Nanobody edits against a bacterial DUF3387 domain-containing protein

The target, a bacterial DUF3387 domain-containing protein: MAKEMLDLADKENEMGLTNEEMAFYDALTKPQVVKDLYTNDQLIGITKELTEQLRKSRTIDWEKTESARAGMRRMIKRVLKKYDYPPEGDEEAMTTVIQQCEMWTDNI

The starting nanobody, numbered sequentially along its chain: QVQLVESGGALVQPGGSLRLSCAASGFISSDALVRWYRQAPGKEREWVAGMVGRRGRTSYEDSVKGRFTISRDDARNTVYLQMNSLKPEDTAVYYCNVYKKGNYWGQGTQVTVSS

Here is the predicted structure of the unmutated complex.
Amino acid sequence: MAKEMLDLADKENEMGLTNEEMAFYDALTKPQVVKDLYTNDQLIGITKELTEQLRKSRTIDWEKTESARAGMRRMIKRVLKKYDYPPEGDEEAMTTVIQQCEMWTDNI
Amino acid sequence: QVQLVESGGALVQPGGSLRLSCAASGFISSDALVRWYRQAPGKEREWVAGMVGRRGRTSYEDSVKGRFTISRDDARNTVYLQMNSLKPEDTAVYYCNVYKKGNYWGQGTQVTVSS
Repeated sequence: MAKEMLDLADKENEMGLTNEEMAFYDALTKPQVVKDLYTNDQLIGITKELTEQLRKSRTIDWEKTESARAGMRRMIKRVLKKYDYPPEGDEEAMTTVIQQCEMWTDNI
Repeated sequence: QVQLVESGGALVQPGGSLRLSCAASGFISSDALVRWYRQAPGKEREWVAGMVGRRGRTSYEDSVKGRFTISRDDARNTVYLQMNSLKPEDTAVYYCNVYKKGNYWGQGTQVTVSS
């Protein structure tokens, strides 16, 4: 019962994203230039890897400290570097993704 | 839906070169996310290279930049990894990965760099 309710909360939409993942996808794709430079399938794949890495960090018994938040920002940047994200000249895109990650962590 | 088969792994000396191939049995569209991973004995699988963006921009893990090149041939439905200046630390099983509404993985091909 509890597992099925969690499965419903984690149910993937027609893009293959859960509600949680969709929030990160929206953050990644907020700048119009991102949709011009990346295909939708690529953005979904980047979203999946980012959220997978965040979930791995979440299973570590981290405290919400400034040191832990700095480590999370570095991890996010490392993951996004694999994909040349943010597009050249769009530092606001990185800020938006980091803000979404911090909101997600605070809602634990 | 998509089956991936890697080939081209071999035993080579340090400084040598190999070209890995990843043949797909189903269509790989130009909008799919295409990556190479590797797994050394006793280690976790790690990302090596990827193609991203509408123009197929490439990116690489720092330790392989300048030595490895990912490419694709859509007519042959094949993804490649050209590996030059190979080092013993490049020894691993190399996996092709395609993301398109899910992850698809090949079986892997062994690369061994040893004197």

All structures and outcomes here are computed, with each effect judged by comparing predicted interfaces rather than by measurement.

Step 1. What happens when the nanobody takes Arg54 to Lys in CDR2 and Tyr99 to Leu in CDR3? Result: Predicted binding is much weaker, and the variant cannot be placed reliably on the target. Arg54 originally hydrogen-bonds to the backbone of target Lys35, Asp36 and Leu37, while Tyr99 lies against target Ile44, Gly45 and Lys48. Lysine offers fewer hydrogen-bond donors and leucine covers less surface, but either edit could be responsible. The starting sequence remains the working design.

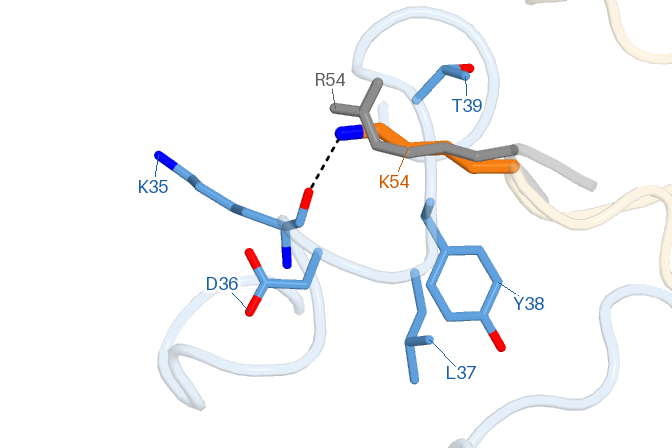
Arg54 to Lys beside target Lys35 to Thr39, with the old side chain gray, the new one orange and target residues blue. Throughout, dashed lines are the polar contacts of just the one model drawn; a bond that most other predictions lack is treated as absent in the text.

Step 2. How does Leu33 to Met in CDR1 fare alongside Val52 to Thr in CDR2? Result: The variant is expected to be a far weaker binder, with no dependable pose. Leu33 rests on target Gln42, Gly45 and Tyr83, and Val52 on target Tyr38 and Tyr83. A more flexible chain and a polar hydroxyl may suit these aromatic neighbours poorly. Both edits are dropped.

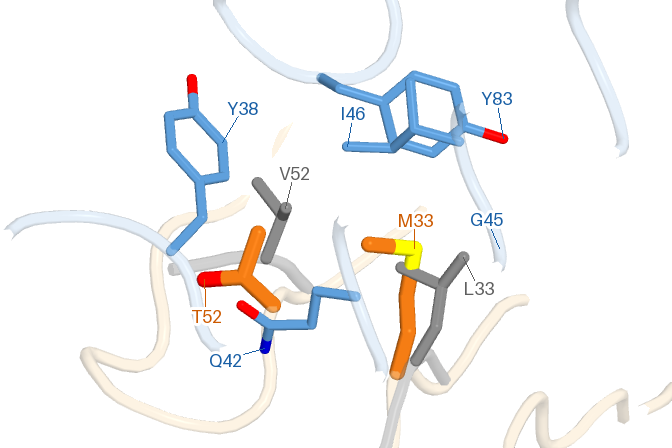
Leu33 to Met and Val52 to Thr, overlaid on the earlier pose near target Tyr38, Gln42 and Tyr83.

Step 3. What if Val52 to Thr is paired with Arg57 to Tyr, also in CDR2? Result: The pair is predicted to impair binding severely, leaving the placement uncertain. Arg57 forms a salt bridge with target Asp84 that neutral tyrosine cannot make, and threonine again brings polarity beside the target's tyrosines. Their separate costs are unknown, and neither is kept.

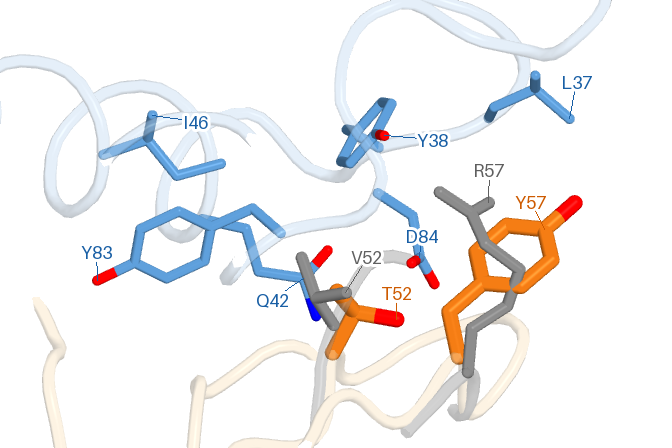
Val52 to Thr and Arg57 to Tyr, overlaid on the earlier pose near target Tyr38, Tyr83 and Asp84.

Step 4. What comes of Gly53 to Ala in CDR2 with Tyr99 to Asp? Result: This nanobody is predicted to bind far more weakly and finds no clear position. The backbone of Gly53 hydrogen-bonds to target Gln42, and an added methyl could disturb the loop there. Aspartate would replace a broad ring with a small charged group against the target helix around Gly45. The working design is unchanged.

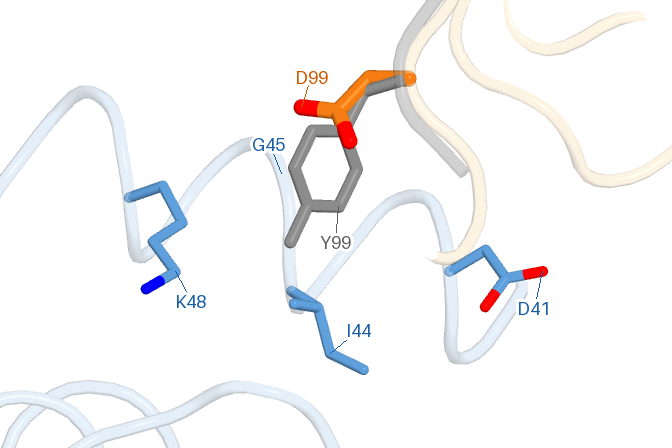
Tyr99 to Asp, overlaid on the earlier pose near target Ile44, Gly45 and Lys48.

Step 5. What is the effect of Arg54 to Ile plus Lys101 to Asn in CDR3? Result: Predicted binding is much weaker, and the modelled complex is unreliable. Lys101 only grazes target Glu14, so suspicion falls on position 54, although this is not tested alone. Isoleucine's side chain cannot donate hydrogen bonds to the target backbone near Lys35. Both are discarded.

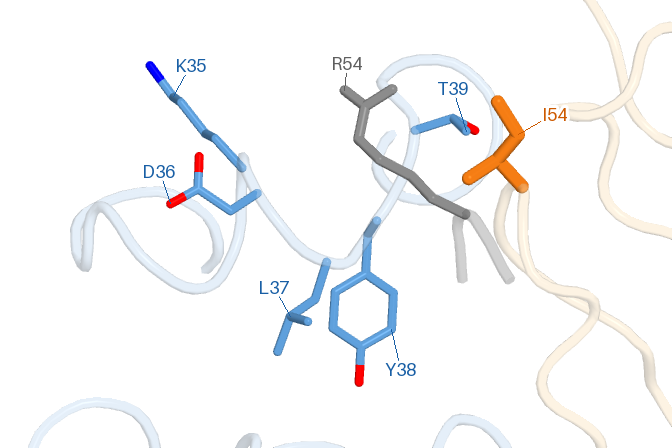
Arg54 to Ile, overlaid on the earlier pose beside target Lys35 to Thr39.

Step 6. How does the design respond to Asp31 to Asn in CDR1 and Lys100 to Tyr in CDR3? Result: It is expected to be a much weaker binder, without a trustworthy pose. Asp31 contacts target Thr39 and sits near the like charge of target Asp41, with which Lys100 forms a salt bridge. The pair would remove a repulsion and an attraction together. Neither edit is carried forward.

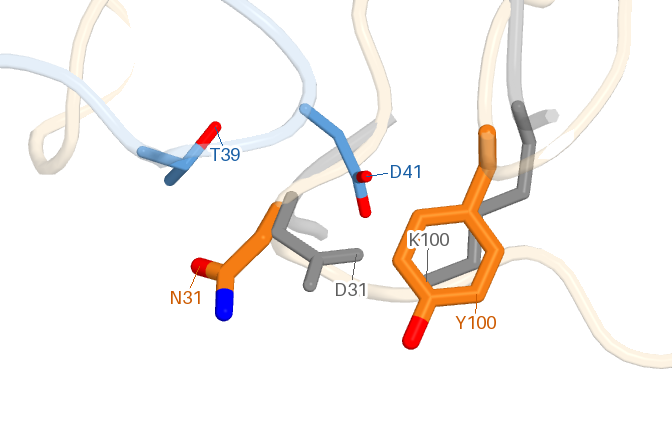
Asp31 to Asn and Lys100 to Tyr near target Thr39 and Asp41.

Step 7. What does Lys100 to Arg do by itself? Result: It is predicted to impair binding greatly, and no convincing pose emerges. Arginine could in principle keep the salt bridge to target Asp41, so the contacts do not explain the loss. Positive charge alone appears insufficient here. Lys100 stays.

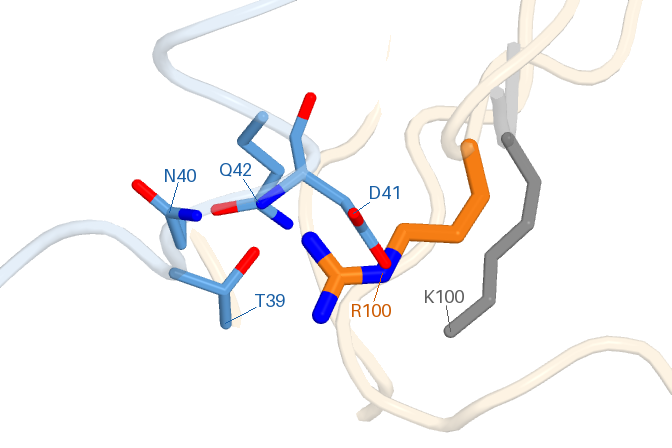
Lys100 to Arg, overlaid on the earlier pose near target Thr39 to Gln42.

Step 8. And Lys100 to Tyr by itself? Result: Again predicted binding is far weaker, with the placement unresolved. This edit therefore suffices for a loss like that in step 6. Tyrosine gives up the charge pairing with target Asp41 and, in this setting, apparently supplies nothing to compensate. It is set aside.

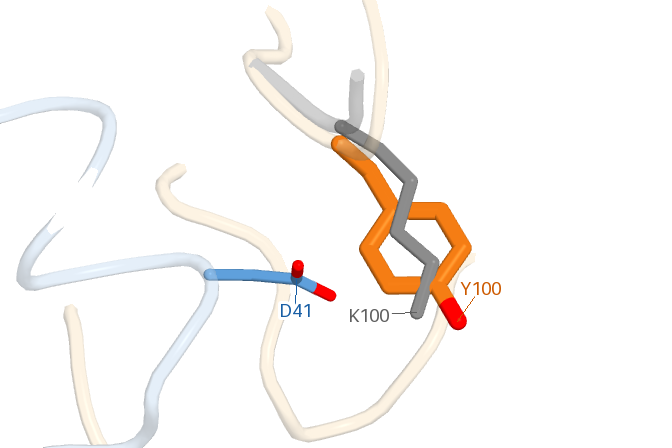
Lys100 to Tyr, overlaid on the earlier pose beside target Asp41.

Step 9. What follows from combining Asp31 to Asn with Arg57 to Tyr? Result: The variant is predicted to bind much more weakly and has no settled position. Any relief of repulsion near target Asp41 may be outweighed by removing the charge that pairs with target Asp84. Each edit has appeared only with a partner, so the cause stays open. The starting sequence stands.

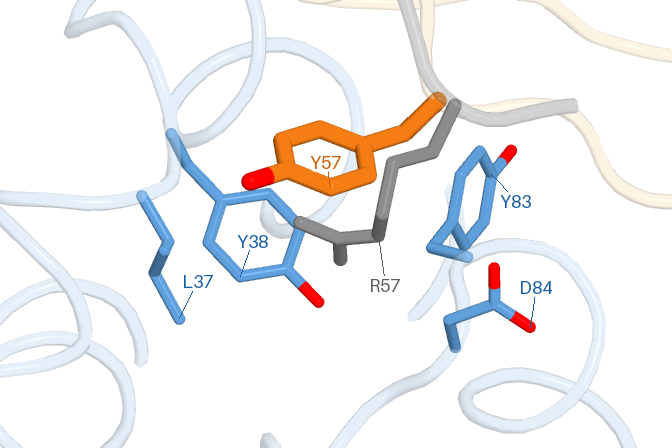
Arg57 to Tyr, overlaid on the earlier pose near target Tyr38 and Asp84.

Step 10. What about Thr58 to Arg in CDR2 with Lys101 to Arg? Result: A far weaker binder is expected, and its pose is doubtful. Thr58 has no consistent contact with the target and Lys101 merely brushes target Glu14, so the contacts offer no explanation. Both edits are dropped.

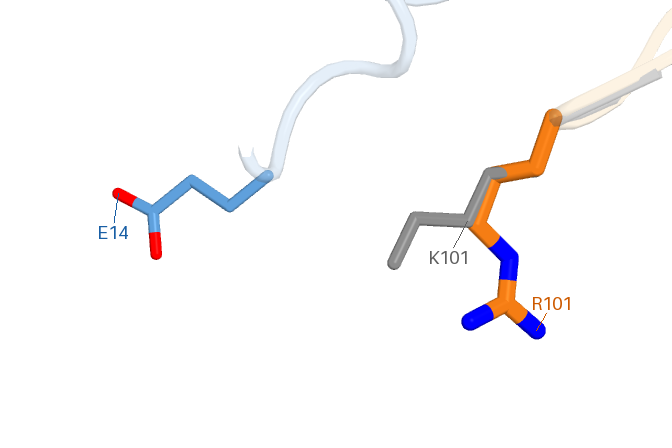
Lys101 to Arg, overlaid on the earlier pose near target Glu14.

Step 11. What does Arg35 to Trp in CDR1 do? Result: Predicted binding is stronger. Arg35 had a salt bridge to target Glu49 and a hydrogen bond to target Tyr83; tryptophan gives these up and lies against target Lys82 and Tyr83. A flat ring plausibly suits the lysine's hydrocarbon stem and the neighbouring aromatic.

The rest of the interface adjusts too. The nanobody's Tyr37 gains a hydrogen bond to target Lys82, and its Arg57 adds packing and a hydrogen bond to the backbone at target Asp84. Meanwhile, Asp31 and Gly53 lose their backbone hydrogen bonds to target Thr39 and Gln42, respectively, and Tyr99 leaves target Ile44. Trp35 enters the working design.

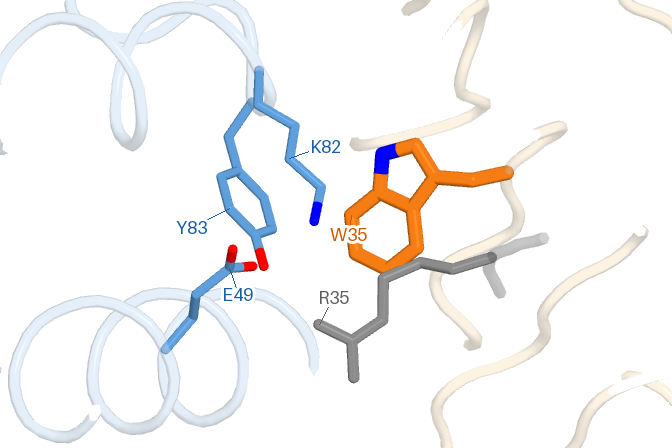
Arg35 to Trp among target Glu49, Lys82 and Tyr83.

Step 12. How do Leu33 to Phe and Lys100 to Trp fare together? Result: They are predicted to improve binding. Phenylalanine keeps leucine's contacts with target Gln42 and Tyr83 and also reaches target Ile46, suggesting room for a larger hydrophobic group. Trp100 rests against target Asp41 in place of the salt bridge, so that charge pair is dispensable in this setting. The nanobody's Asp31 now touches target Gln42, and its Tyr99 hydrogen-bonds to the backbone of target Gly45. The edits cannot be credited separately, and both are kept.

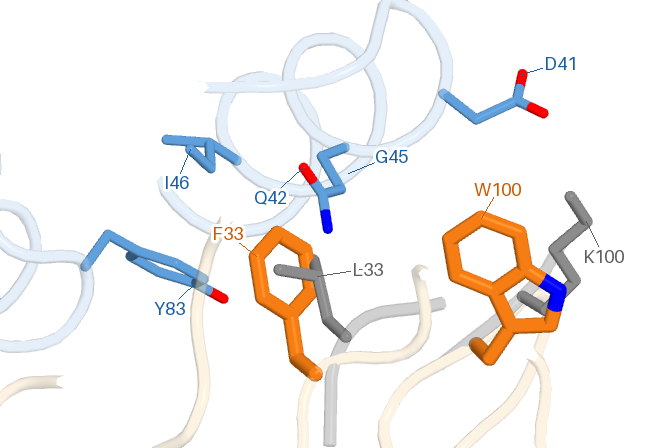
Leu33 to Phe and Lys100 to Trp near target Asp41, Gln42, Ile46 and Tyr83.

Step 13. What if Phe33 to Leu comes with Val52 to Pro? Result: The variant is predicted to bind far more weakly. Leucine holds on to target Gln42 but loses Ile46 and Tyr83, while proline, like valine, touches target Tyr83. The nanobody's Arg54 and Arg57 lose a hydrogen bond and packing, respectively, at target Tyr38, and Asp31 parts from target Gln42. Both the smaller side chain and a proline-constrained CDR2 could contribute. Phe33 and Val52 remain.

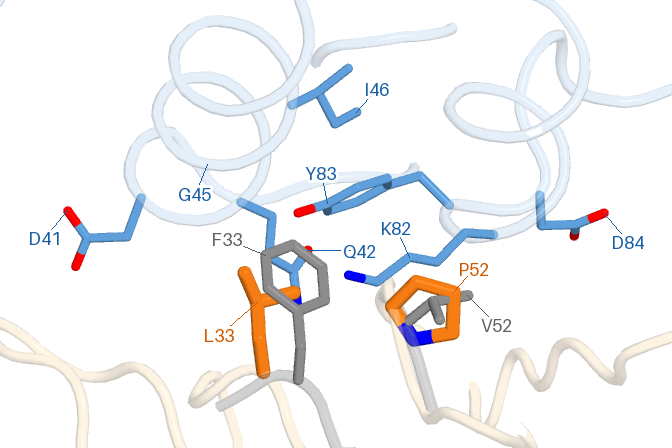
Phe33 to Leu and Val52 to Pro near target Gln42, Ile46 and Tyr83.

Step 14. What comes of Trp35 to Phe with Arg54 to Lys? Result: This design is expected to be a stronger binder. Phe35 retains the contacts with target Lys82 and Tyr83. Lys54 preserves the hydrogen bonds to the backbone of target Lys35 and Leu37 and still lies along target Leu37 to Thr39, though the hydrogen bond to the backbone of target Tyr38 disappears. These contacts do not explain the gain. Lysine is evidently acceptable here, so the loss in step 1 may reflect Leu99 or the different surrounding sequence. Both edits join the working design.

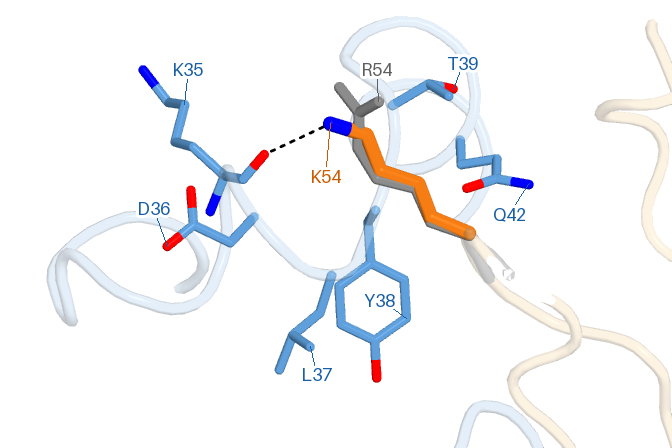
Arg54 to Lys beside target Lys35 to Thr39 and Gln42.

Step 15. What does Arg57 to Ile do alone? Result: Predicted binding is much weaker, with no credible pose. By now Arg57 lies across target Leu37, Tyr38 and Asp84, hydrogen-bonds to Tyr38 and the Asp84 backbone, and forms a salt bridge with Asp84. Isoleucine probably lacks the reach and the charged, hydrogen-bonding tip to link these target loops. Arg57 stays.

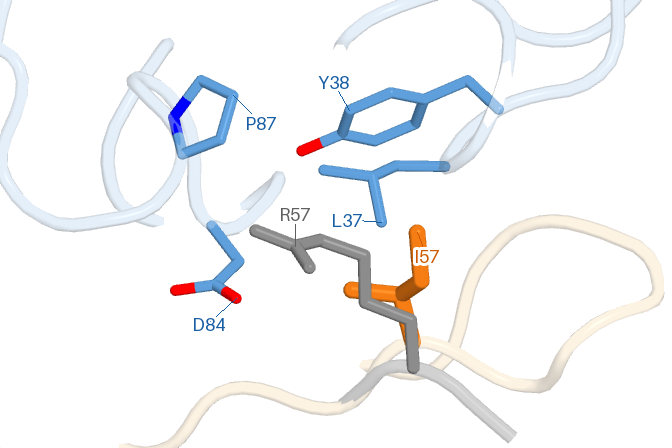
Arg57 to Ile, overlaid on the earlier pose near target Leu37, Tyr38 and Asp84.

Step 16. How about Lys54 to Phe with Arg57 to Asn? Result: The pair is predicted to impair binding heavily, and the model cannot settle on a placement. Phenylalanine has no side-chain donor for the backbone of target Lys35, and asparagine is too short and neutral to copy arginine's hold on target Asp84. Either could explain the loss, and neither is kept.

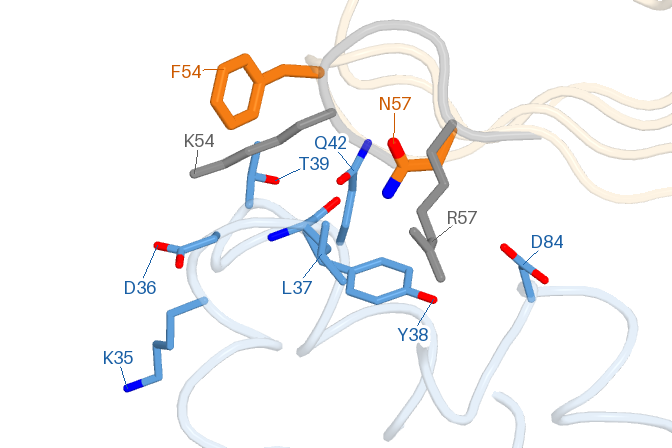
Lys54 to Phe and Arg57 to Asn, overlaid on the earlier pose near target Lys35, Tyr38 and Asp84.

Step 17. What is the effect of Val52 to Phe with Arg57 to Thr? Result: The nanobody is predicted to bind far more weakly, in no well-defined pose. A large ring may crowd the spot where valine meets target Tyr83. However, removing arginine was already costly in step 15, so little can be concluded about Phe52. The working design is unchanged.

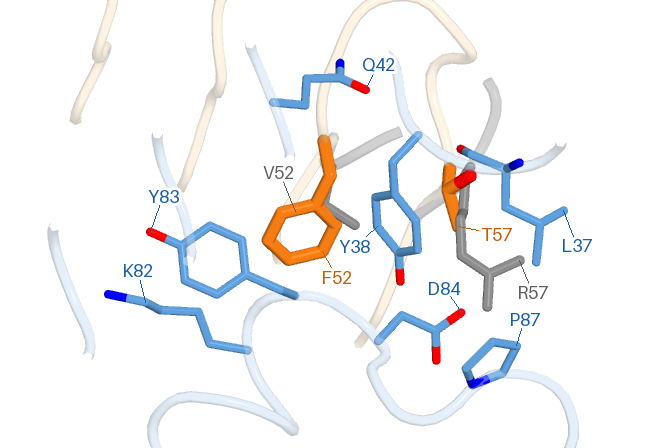
Val52 to Phe and Arg57 to Thr, overlaid on the earlier pose near target Tyr38, Tyr83 and Asp84.

Step 18. What happens with Phe33 to Ile and Lys54 to Met? Result: A much weaker binder is expected, and its position is uncertain. Isoleucine may cover less of the patch that Phe33 occupies, formed by target Gln42, Gly45, Ile46 and Tyr83. Methionine resembles lysine in length but lacks the amine that can bond to the target backbone. The two effects cannot be separated, and both edits are dropped.

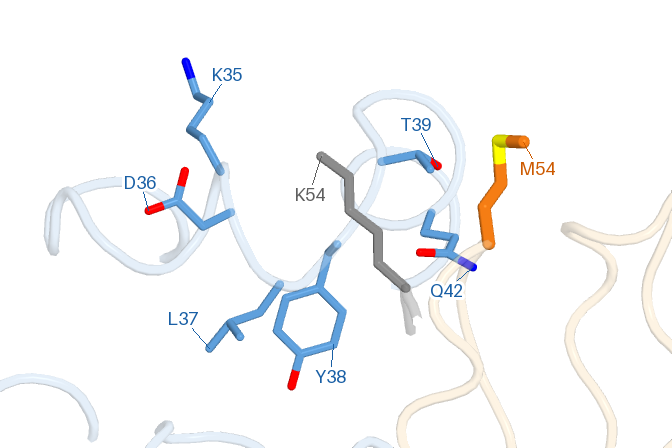
Lys54 to Met, overlaid on the earlier pose beside target Lys35 to Thr39.

The best design overall comes from step 14 and differs from the start by Leu33 to Phe, Arg35 to Phe, Arg54 to Lys and Lys100 to Trp. Its predicted binding is far stronger than the start's, and its interface is modelled with confidence.

The final sequence: QVQLVESGGALVQPGGSLRLSCAASGFISSDAFVFWYRQAPGKEREWVAGMVGKRGRTSYEDSVKGRFTISRDDARNTVYLQMNSLKPEDTAVYYCNVYWKGNYWGQGTQVTVSS

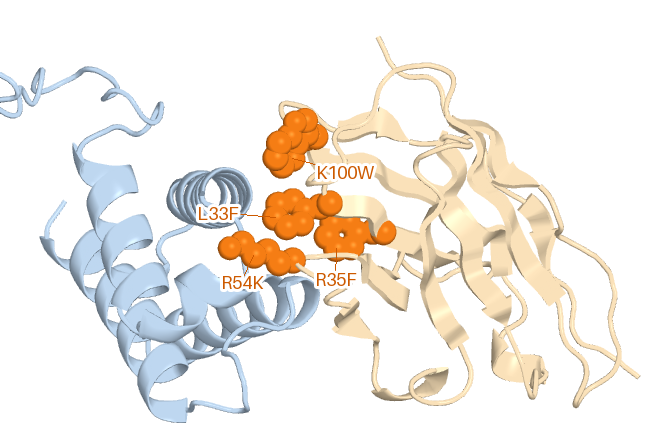
The whole final complex, with the target pale blue, the nanobody pale orange and side chains that differ from the start as orange spheres.

What does this target want from a binder? The predictions favor hydrophobic cover around target Tyr83: aromatic rings at nanobody positions 33 and 35, with compact Val52 alongside. Beside this patch they favor long, positively charged CDR2 side chains, with Lys or Arg at 54 for the target backbone near Lys35 and Arg57 for target Tyr38 and Asp84. In CDR3, the favored design lays Tyr99 against the target helix at Gly45 and Trp100 against target Asp41. The nanobody's Tyr37, Trp47, Ser59 and Asp62 add contacts around target Lys81 and Lys82, but were never varied.

The predictions argue most directly against losing Arg57, and against Arg or Tyr at 100 in the starting sequence. Nonpolar residues at 54, smaller side chains at 33 or 99, and replacements for Val52 also fare poorly, though only in paired edits. Salt bridges deserve individual judgement: the one to target Asp84 persists in the best design, while those to target Glu49 and Asp41 give way to aromatic packing as predicted binding improves.